Fitting a nanobody to the ribosomal silencing factor RsfS

A surface that mixes oily side chains with charged and polar ones poses an awkward chemical problem. Covering the oily parts is favorable, but any polar group that loses its water in the process needs a new partner. This site on RsfS, the ribosomal silencing factor from Salinispira pacifica, was such a surface: tryptophans, tyrosines and leucines mixed with serines, lysines and exposed backbone across helices, strands and loops.

The target sequence: MSENMSEQMNEQEIHREAVKNTARFMDEIKLEDVVTLDFQGKSSITDYYIIATVNSYGQLRGAVKRLHEYFYQQQIDCRGGKKQSEEDNWTLLDCDYFIIHLMTKEARAFYDLEKLWFEAERLETGA

The starting binder, a 118-residue nanobody: QVQLQESGGGLVQAGGSLRLSCAASGSISSHYIMGWYRQAPGKEREFVAAITWEGNTNYADSVKGRFTISRDNAKNTVYLQMNSLKPEDTAVYYCAVIDLMRPGKTYWGQGTQVTVSS

Here is the predicted structure of the unmutated complex.
Amino acid sequence: MSENMSEQMNEQEIHREAVKNTARFMDEIKLEDVVTLDFQGKSSITDYYIIATVNSYGQLRGAVKRLHEYFYQQQIDCRGGKKQSEEDNWTLLDCDYFIIHLMTKEARAFYDLEKLWFEAERLETGA
Amino acid sequence: QVQLQESGGGLVQAGGSLRLSCAASGSISSHYIMGWYRQAPGKEREFVAAITWEGNTNYADSVKGRFTISRDNAKNTVYLQMNSLKPEDTAVYYCAVIDLMRPGKTYWGQGTQVTVSS
Repeated sequence: MSENMSEQMNEQEIHREAVKNTARFMDEIKLEDVVTLDFQGKSSITDYYIIATVNSYGQLRGAVKRLHEYFYQQQIDCRGGKKQSEEDNWTLLDCDYFIIHLMTKEARAFYDLEKLWFEAERLETGA
Repeated sequence: QVQLQESGGGLVQAGGSLRLSCAASGSISSHYIMGWYRQAPGKEREFVAAITWEGNTNYADSVKGRFTISRDNAKNTVYLQMNSLKPEDTAVYYCAVIDLMRPGKTYWGQGTQVTVSS
């Protein structure tokens, strides 16, 4: 037990920091009420959600473009953001170990994804 | 394509119990959340309860401790056990299947009436 734990940063720590940095970036580009959930390996879908509110279709399109540019720079593989709903009230970006949900205020209240996993840890992003 | 069939609604006295069932046909995957919503006359449809493939649950505050959601993945069926019913629970109850990987794709049942008399 004499080896330094800092010799190897585990994959979970790297993913956790990438998710926190992404949430911080989403707040910086003015997405509203950015909430990050850590499922701690208990979800069959992914390890983290980032949920944020968009207030217009224009904001949604701009955010998706800026997020893809951000992920390219950060070397994060991420797919989606094209219209997956004909009414553009909820858009998903699938980044393997985390999923971003961009929702209108009305859709966010109706589906209430945050309460579905009320036992998930909410990550502090240091705003 | 998912098709939903609710059953178990009816008339019950306040303080009584009902058990709603919803059988889903078609392809169901672990990306689907199953749940119940309700709509009282003159009101908007509201969330009641939901359950994940893994069995994680969430409830509206107004039904916590009285309602229990469960699912049988082998039968593609979700249940809502409603105890200690109140007149305020009177509504049409809708089964829902929500595809978390296809946002905005929610499948709805036709609804079943629950009426709680005082």

Residues are numbered sequentially along each chain, not by an antibody scheme, and CDR1, CDR2 and CDR3 are the nanobody's binding loops. Nobody measured binding here: every structure and outcome came from a computational prediction. Each trial mutated the running best, initially the starting binder, and was compared with it.

Trial 1. The model said that aspartate in place of Ile98, in CDR3, greatly weakened the interface. The isoleucine had rested against the target's Trp90 and Tyr111, while the variant could not be placed with any certainty. A short, charged side chain was probably a poor substitute for hydrocarbon beside those aromatic rings. The starting binder remained the running best.

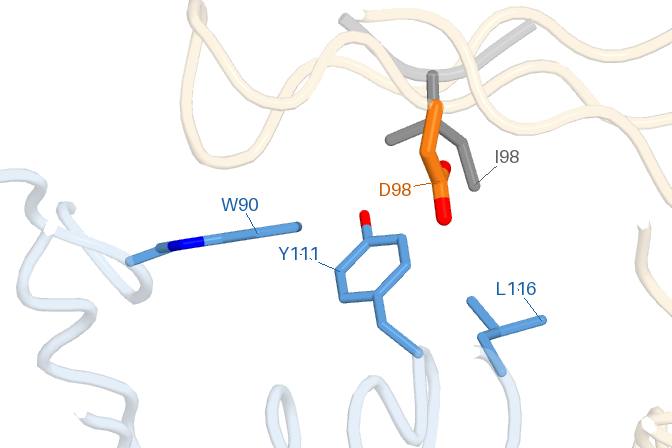
Aspartate in place of Ile98 near target Trp90, Tyr111 and Leu116, with the old side chain gray, the new one orange and target residues blue. The close-ups each come from a single predicted structure, whose polar contacts are dashed; the description keeps to bonds found in a majority of the models.

Trial 2. The binder bearing glutamate in place of Asn58 (CDR2) and tyrosine in place of Met101 (CDR3) was predicted to stick far worse than the running best. Asn58 had lain against target Lys115 and Leu116, hydrogen bonding to the lysine's backbone, and Met101 had touched target Ile99. No reliable pose emerged, so the new charge, the larger ring or both could have been responsible. Neither mutation was kept.

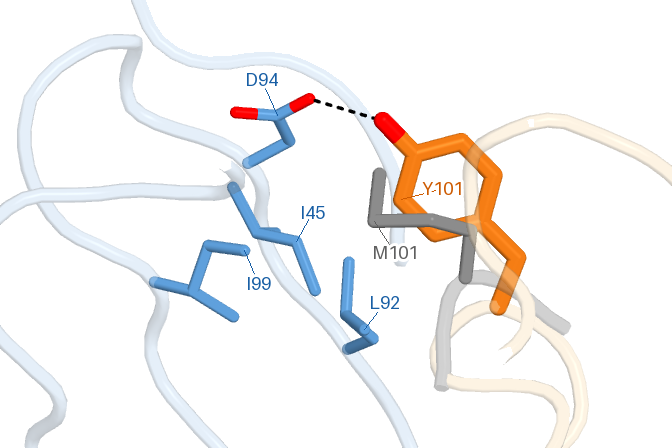
Tyrosine in place of Met101, with target Ile45, Leu92, Asp94 and Ile99.

Trial 3. My read of the prediction for arginine in place of Glu54 (CDR2) and glycine in place of Thr106 (CDR3): probably a large loss in affinity. Glu54 had hydrogen bonded to the backbone and side chain of target Ser44, and Thr106 to target Tyr111. Reversing a charge and removing a hydroxyl plausibly disrupted those bonds, though the variant's pose was too uncertain to tell. The pair was dropped.

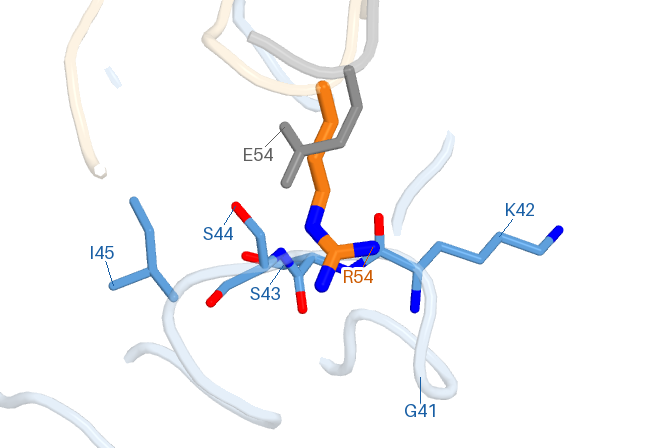
Arginine in place of Glu54, overlaid on the earlier design's pose, with target Lys42, Ser43, Ser44 and Ile45.

Trial 4. With threonine in place of Ile33 (CDR1) and tyrosine in place of Leu100 (CDR3), predicted affinity fell. Ile33 had met target Leu116, and Leu100 had nestled among target Ile45, Trp90 and Trp117. Both mutations brought hydroxyl groups to oily surroundings, which may have been costly, but there was no dependable pose to inspect. The running best stood.

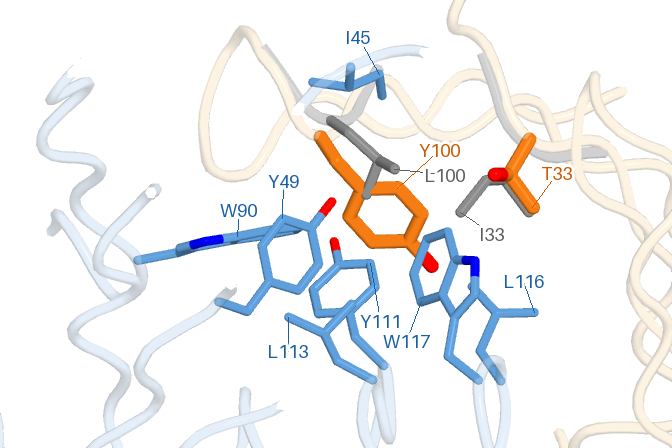
Tyrosine in place of Leu100 and threonine in place of Ile33, with target Ile45, Trp90, Leu116 and Trp117.

Trial 5. According to the model, serine in place of Arg102, in CDR3, strengthened the interface. The arginine had only grazed target Gln84, and the serine found no lasting partner. The gains lay elsewhere: binder Ser30 hydrogen bonded to target Ser44, binder Asn58 bonded to the backbone of target Asp112, and binder Leu100 reached target Leu113. Shedding a long, largely idle side chain may have let the loops settle. This became the running best.

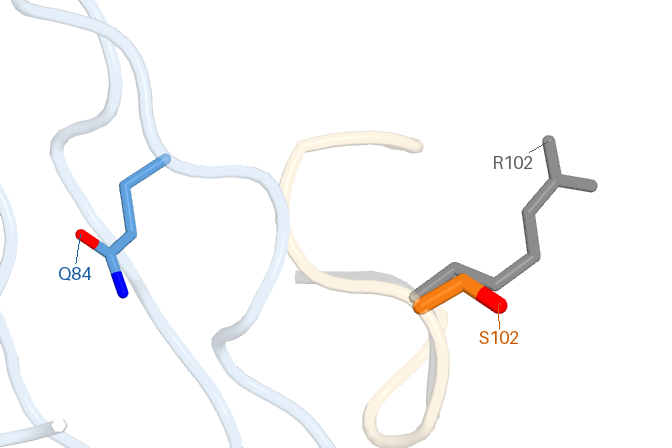
Serine in place of Arg102, with target Gln84.

Trial 6. The binder with tyrosine in place of Glu54, in CDR2, was expected to stick less well than the running best. The ring lay against target Lys42 and Ser43, and the hydrogen bond to the backbone of target Ser44 survived, but the one to its side chain did not. Binder Ile33 gained target Trp117, while binder Asn58 lost its bond to the backbone of target Asp112. The extra packing apparently did not repay the polar losses, and Glu54 stayed.

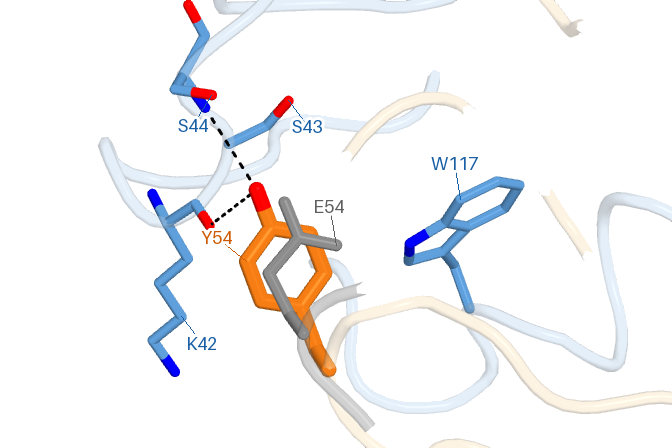
Tyrosine in place of Glu54, with target Lys42, Ser43, Ser44 and Trp117.

Trial 7. My read on isoleucine in place of His31, in CDR1: probably a steep loss in affinity, going by the model. The histidine had leaned on target Ile45, and the variant had no trustworthy pose. Pairing isoleucines looked chemically reasonable, so that contact did not explain the result, although histidine's flat shape or hydrogen bonding ability may have mattered. His31 was retained.

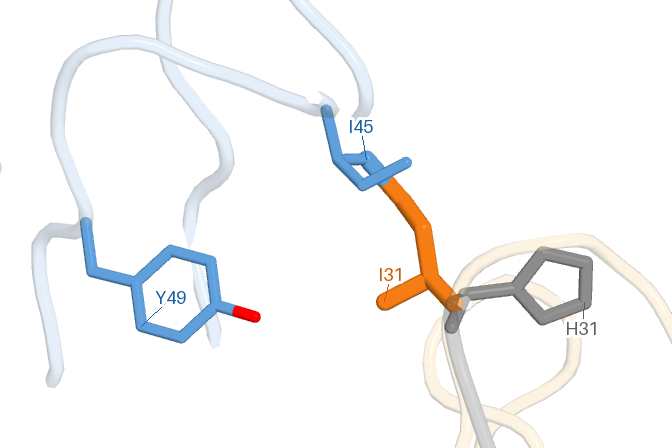
Isoleucine in place of His31, with target Ile45 and Tyr49.

Trial 8. When CDR3 received leucine in place of Met101 and proline in place of Gly104, computed affinity rose sharply. Met101's contact with target Ile99 gave way to Leu101's faint touch on target Leu92. Whereas Gly104 had skimmed target Trp90, Pro104 sat against both Trp90 and Leu92. Binder Trp53 also met target Ile45 and Trp117, and binder Ser102 hydrogen bonded to the backbone of target Leu92, though the bonds from Ser30 to target Ser44 and Asn58 to target Asp112 disappeared. Proline may have stiffened the loop while adding nonpolar surface, but neither mutation was tested alone. Both entered the running best.

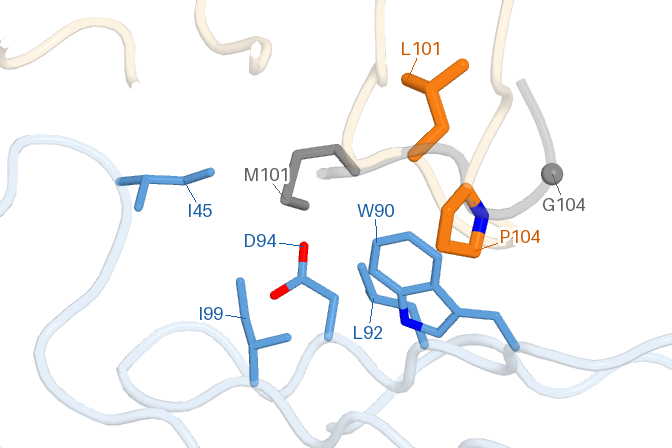
Leucine in place of Met101 and proline in place of Gly104, with target Trp90, Leu92 and Ile99.

Trial 9. The model said that serine in place of Thr57 (CDR2) and glutamate in place of Ile98 (CDR3) weakened the interface severely. Position 57 hardly met the target in either form. Glu98 still touched target Tyr111 but gave up Trp90, and binder Trp53 lost target Ile45 and Trp117. Given trial 1, an acid beside the aromatic rings was the likelier culprit. Both mutations were discarded.

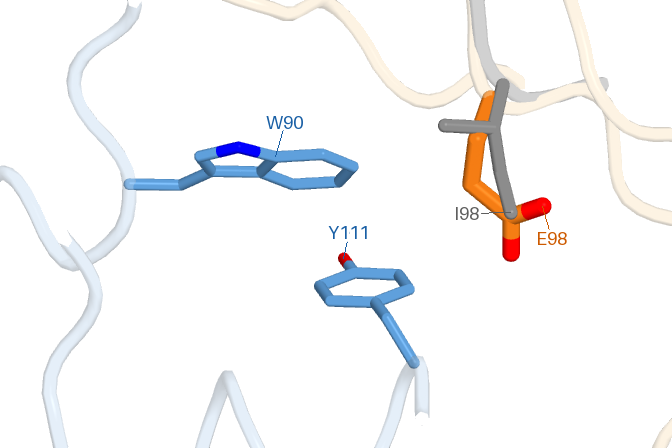
Glutamate in place of Ile98, with target Trp90 and Tyr111.

Trial 10. The binder carrying isoleucine in place of Asn56 (CDR2) and glycine in place of Pro104 (CDR3) was predicted to hold on far worse than the running best. Asn56 had only brushed target Leu116 and Trp117, whereas Pro104 had pressed against target Trp90 and Leu92. The variant found no convincing pose. Losing the proline ring was a plausible cause, but its effect could not be separated from the isoleucine's. Neither change went forward.

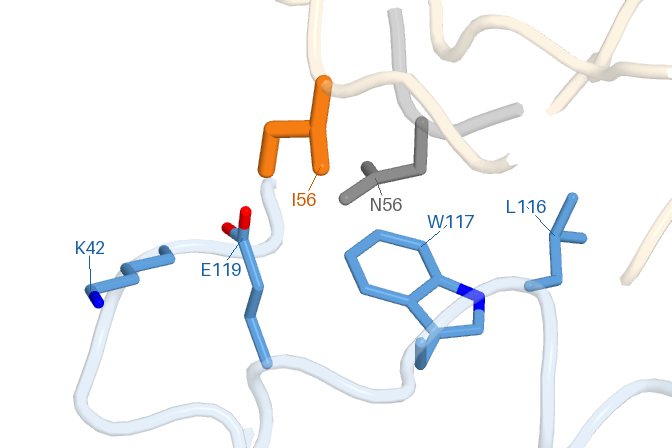
Isoleucine in place of Asn56, with target Lys42, Leu116, Trp117 and Glu119.

Trial 11. My read of the modelling for leucine in place of Ala50 and tryptophan in place of Thr52, both in CDR2: probably much lower affinity. Leu50 kept alanine's light touch on target Leu116 and also grazed Tyr111. Trp52 retained threonine's partners, target Leu116 and Trp117, and added Ile45 and Tyr49. Other contacts appeared too, but binder Trp53 lost target Ile45 and Trp117, suggesting that the added bulk crowded it out. The smaller residues stayed.

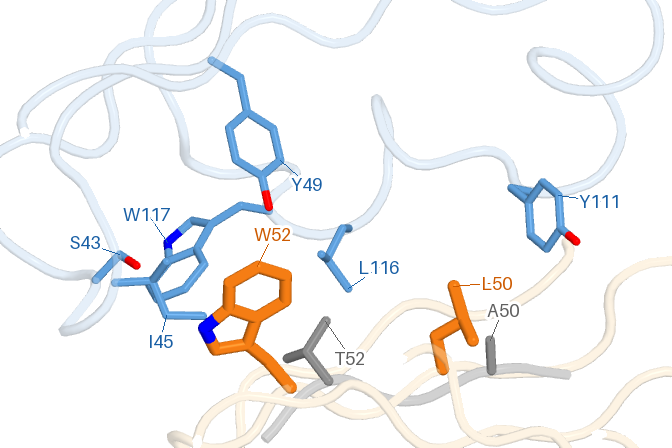
Tryptophan in place of Thr52 and leucine in place of Ala50, with target Ile45, Tyr49, Tyr111, Leu116 and Trp117.

Trial 12. With proline in place of Ile51 (CDR2) and glycine in place of Thr106 (CDR3), modelled affinity fell steeply. Ile51's marginal contact with target Leu116 vanished, as did Thr106's hydrogen bond to target Tyr111. The binder shifted: its Thr52 left target Leu116, and its Trp53 traded target Ile45 for Phe39 and Lys42. Backbone strain from proline, the missing hydroxyl or both may have unseated it. The running best was unchanged.

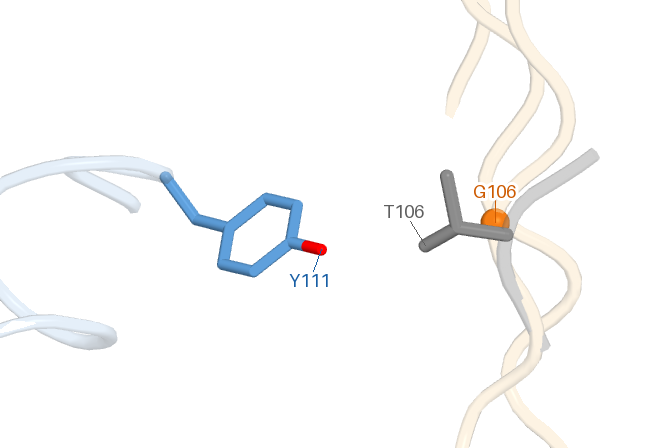
Glycine in place of Thr106, with target Tyr111.

Trial 13. In the model, histidine in place of Leu100 and asparagine in place of Pro104, both in CDR3, made the interface much weaker. His100 kept leucine's contact with target Trp90 and hydrogen bonded to target Tyr49. Asn104 bonded to target Asp88 but lacked proline's packing against Trp90 and Leu92. Binder Ser102 lost its backbone partner, target Leu92, and binder Trp53 left target Ile45 and Trp117. The new hydrogen bonds seemed poor compensation, and the pair was set aside.

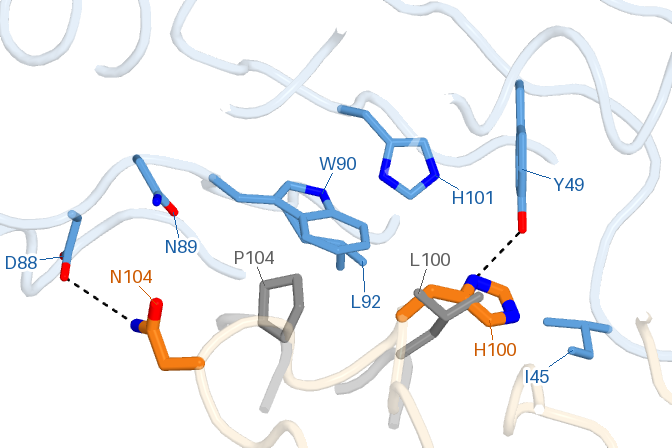
Histidine in place of Leu100 and asparagine in place of Pro104, with target Tyr49, Asp88, Trp90 and Leu92.

Trial 14. The binder bearing arginine in place of Asn56, in CDR2, was computed to stick worse than the running best. Arginine lay against target Trp117, where asparagine had only skirted Leu116 and Trp117. The contacts therefore offered no explanation, though the cost of confining a long, charged side chain was one possibility. Asn56 was kept.

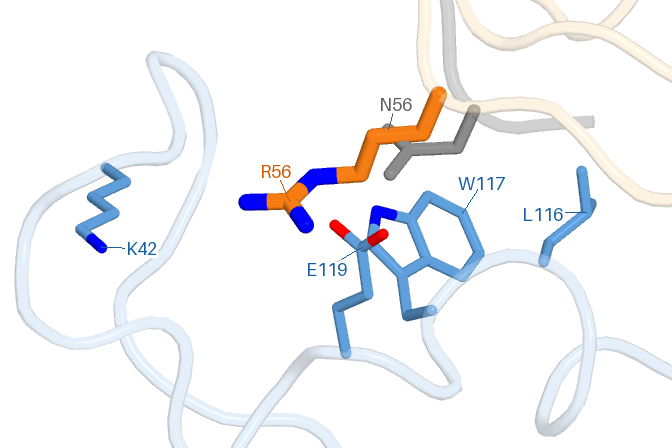
Arginine in place of Asn56, with target Lys42, Leu116, Trp117 and Glu119.

Trial 15. My read of the prediction for asparagine in place of Ile33, in CDR1: probably a major loss in affinity. Isoleucine's packing against target Leu116 dwindled to glancing contacts with Leu116 and Trp117, and binder Trp53 came away from target Ile45 and Trp117. A polar residue seemed ill suited to this oily spot, consistent with the threonine variant in trial 4. Ile33 remained.

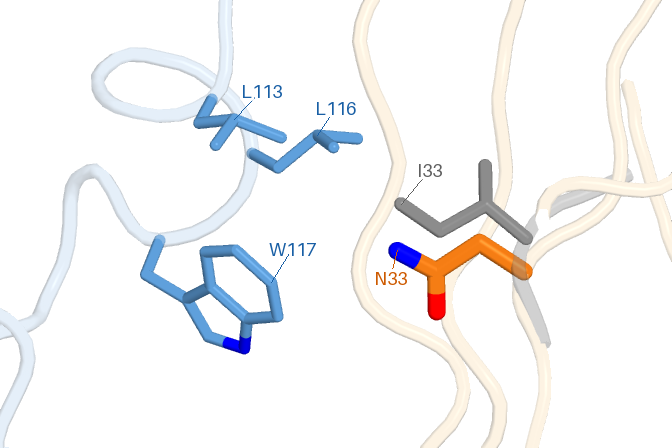
Asparagine in place of Ile33, with target Leu113, Leu116 and Trp117.

Trial 16. When the binder took tyrosine in place of Asn58 (CDR2) and glutamate in place of Ser102 (CDR3), expected affinity fell. Tyr58 met target Lys115 and Leu116, as asparagine had. Glu102 still touched target Leu92 and added Gly80, but its hydrogen bond went to the backbone of target Gly81 instead of Leu92. Trading a strand anchor for a loop anchor may have hurt, although the tyrosine could equally have been responsible. Neither was adopted.

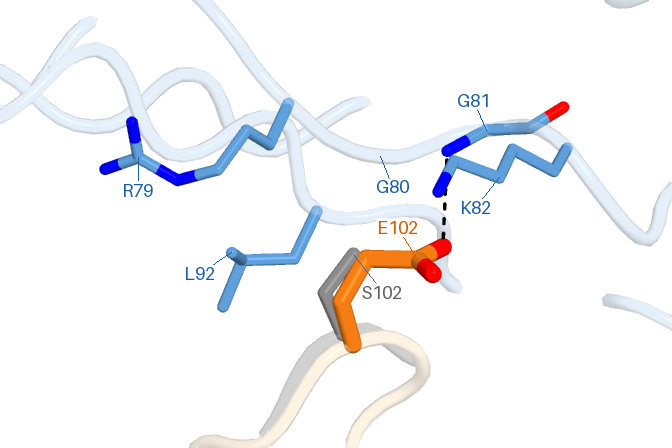
Glutamate in place of Ser102, with target Gly80, Gly81 and Leu92.

The best design overall came from trial 8, carrying leucine in place of Met101, serine in place of Arg102 and proline in place of Gly104. It was predicted to be far better than the starting binder, with moderate confidence in its interface.

Its sequence: QVQLQESGGGLVQAGGSLRLSCAASGSISSHYIMGWYRQAPGKEREFVAAITWEGNTNYADSVKGRFTISRDNAKNTVYLQMNSLKPEDTAVYYCAVIDLLSPPKTYWGQGTQVTVSS

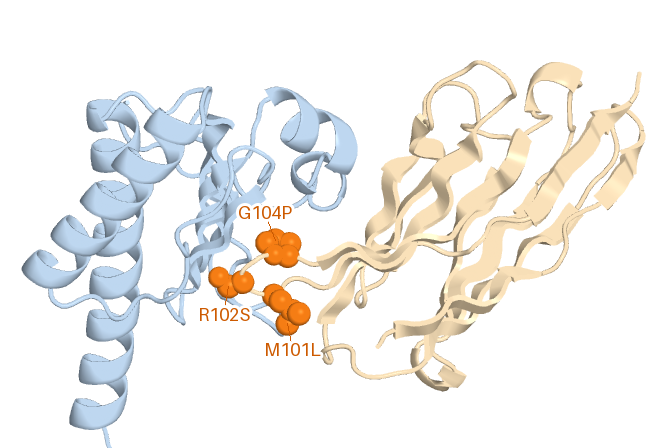
The whole final complex, with the target pale blue, the binder pale orange and side chains that differ from the start as orange spheres.

What did this target want? The predictions favored nonpolar side chains against its aromatic and oily surface. The binder's Ile98, Leu100 and Pro104 gathered around target Trp90, with Ile98 also reaching target Tyr111 and Pro104 target Leu92. The binder's Ile33, compact Thr52 and aromatic Trp53 together covered target Leu116, Trp117 and Ile45. Framework residues Tyr37 and Trp108 met target Phe110, though neither was varied.

Around that core, the predictions favored well-placed polar groups: binder His31 and Glu54 bonding to target Ser44, Thr106 to target Tyr111, and a small Ser102 to the backbone of target Leu92. They disfavored an acid at binder position 98, a polar residue at 33, isoleucine at 31, tyrosine at 54 and arginine at 56 or 102. Paired mutations also cautioned against enlarging 50 and 52, or giving up Pro104 or Thr106. Added contacts alone were an unreliable guide, and several large predicted losses shared one warning sign: the binder's Trp53 had left target Ile45.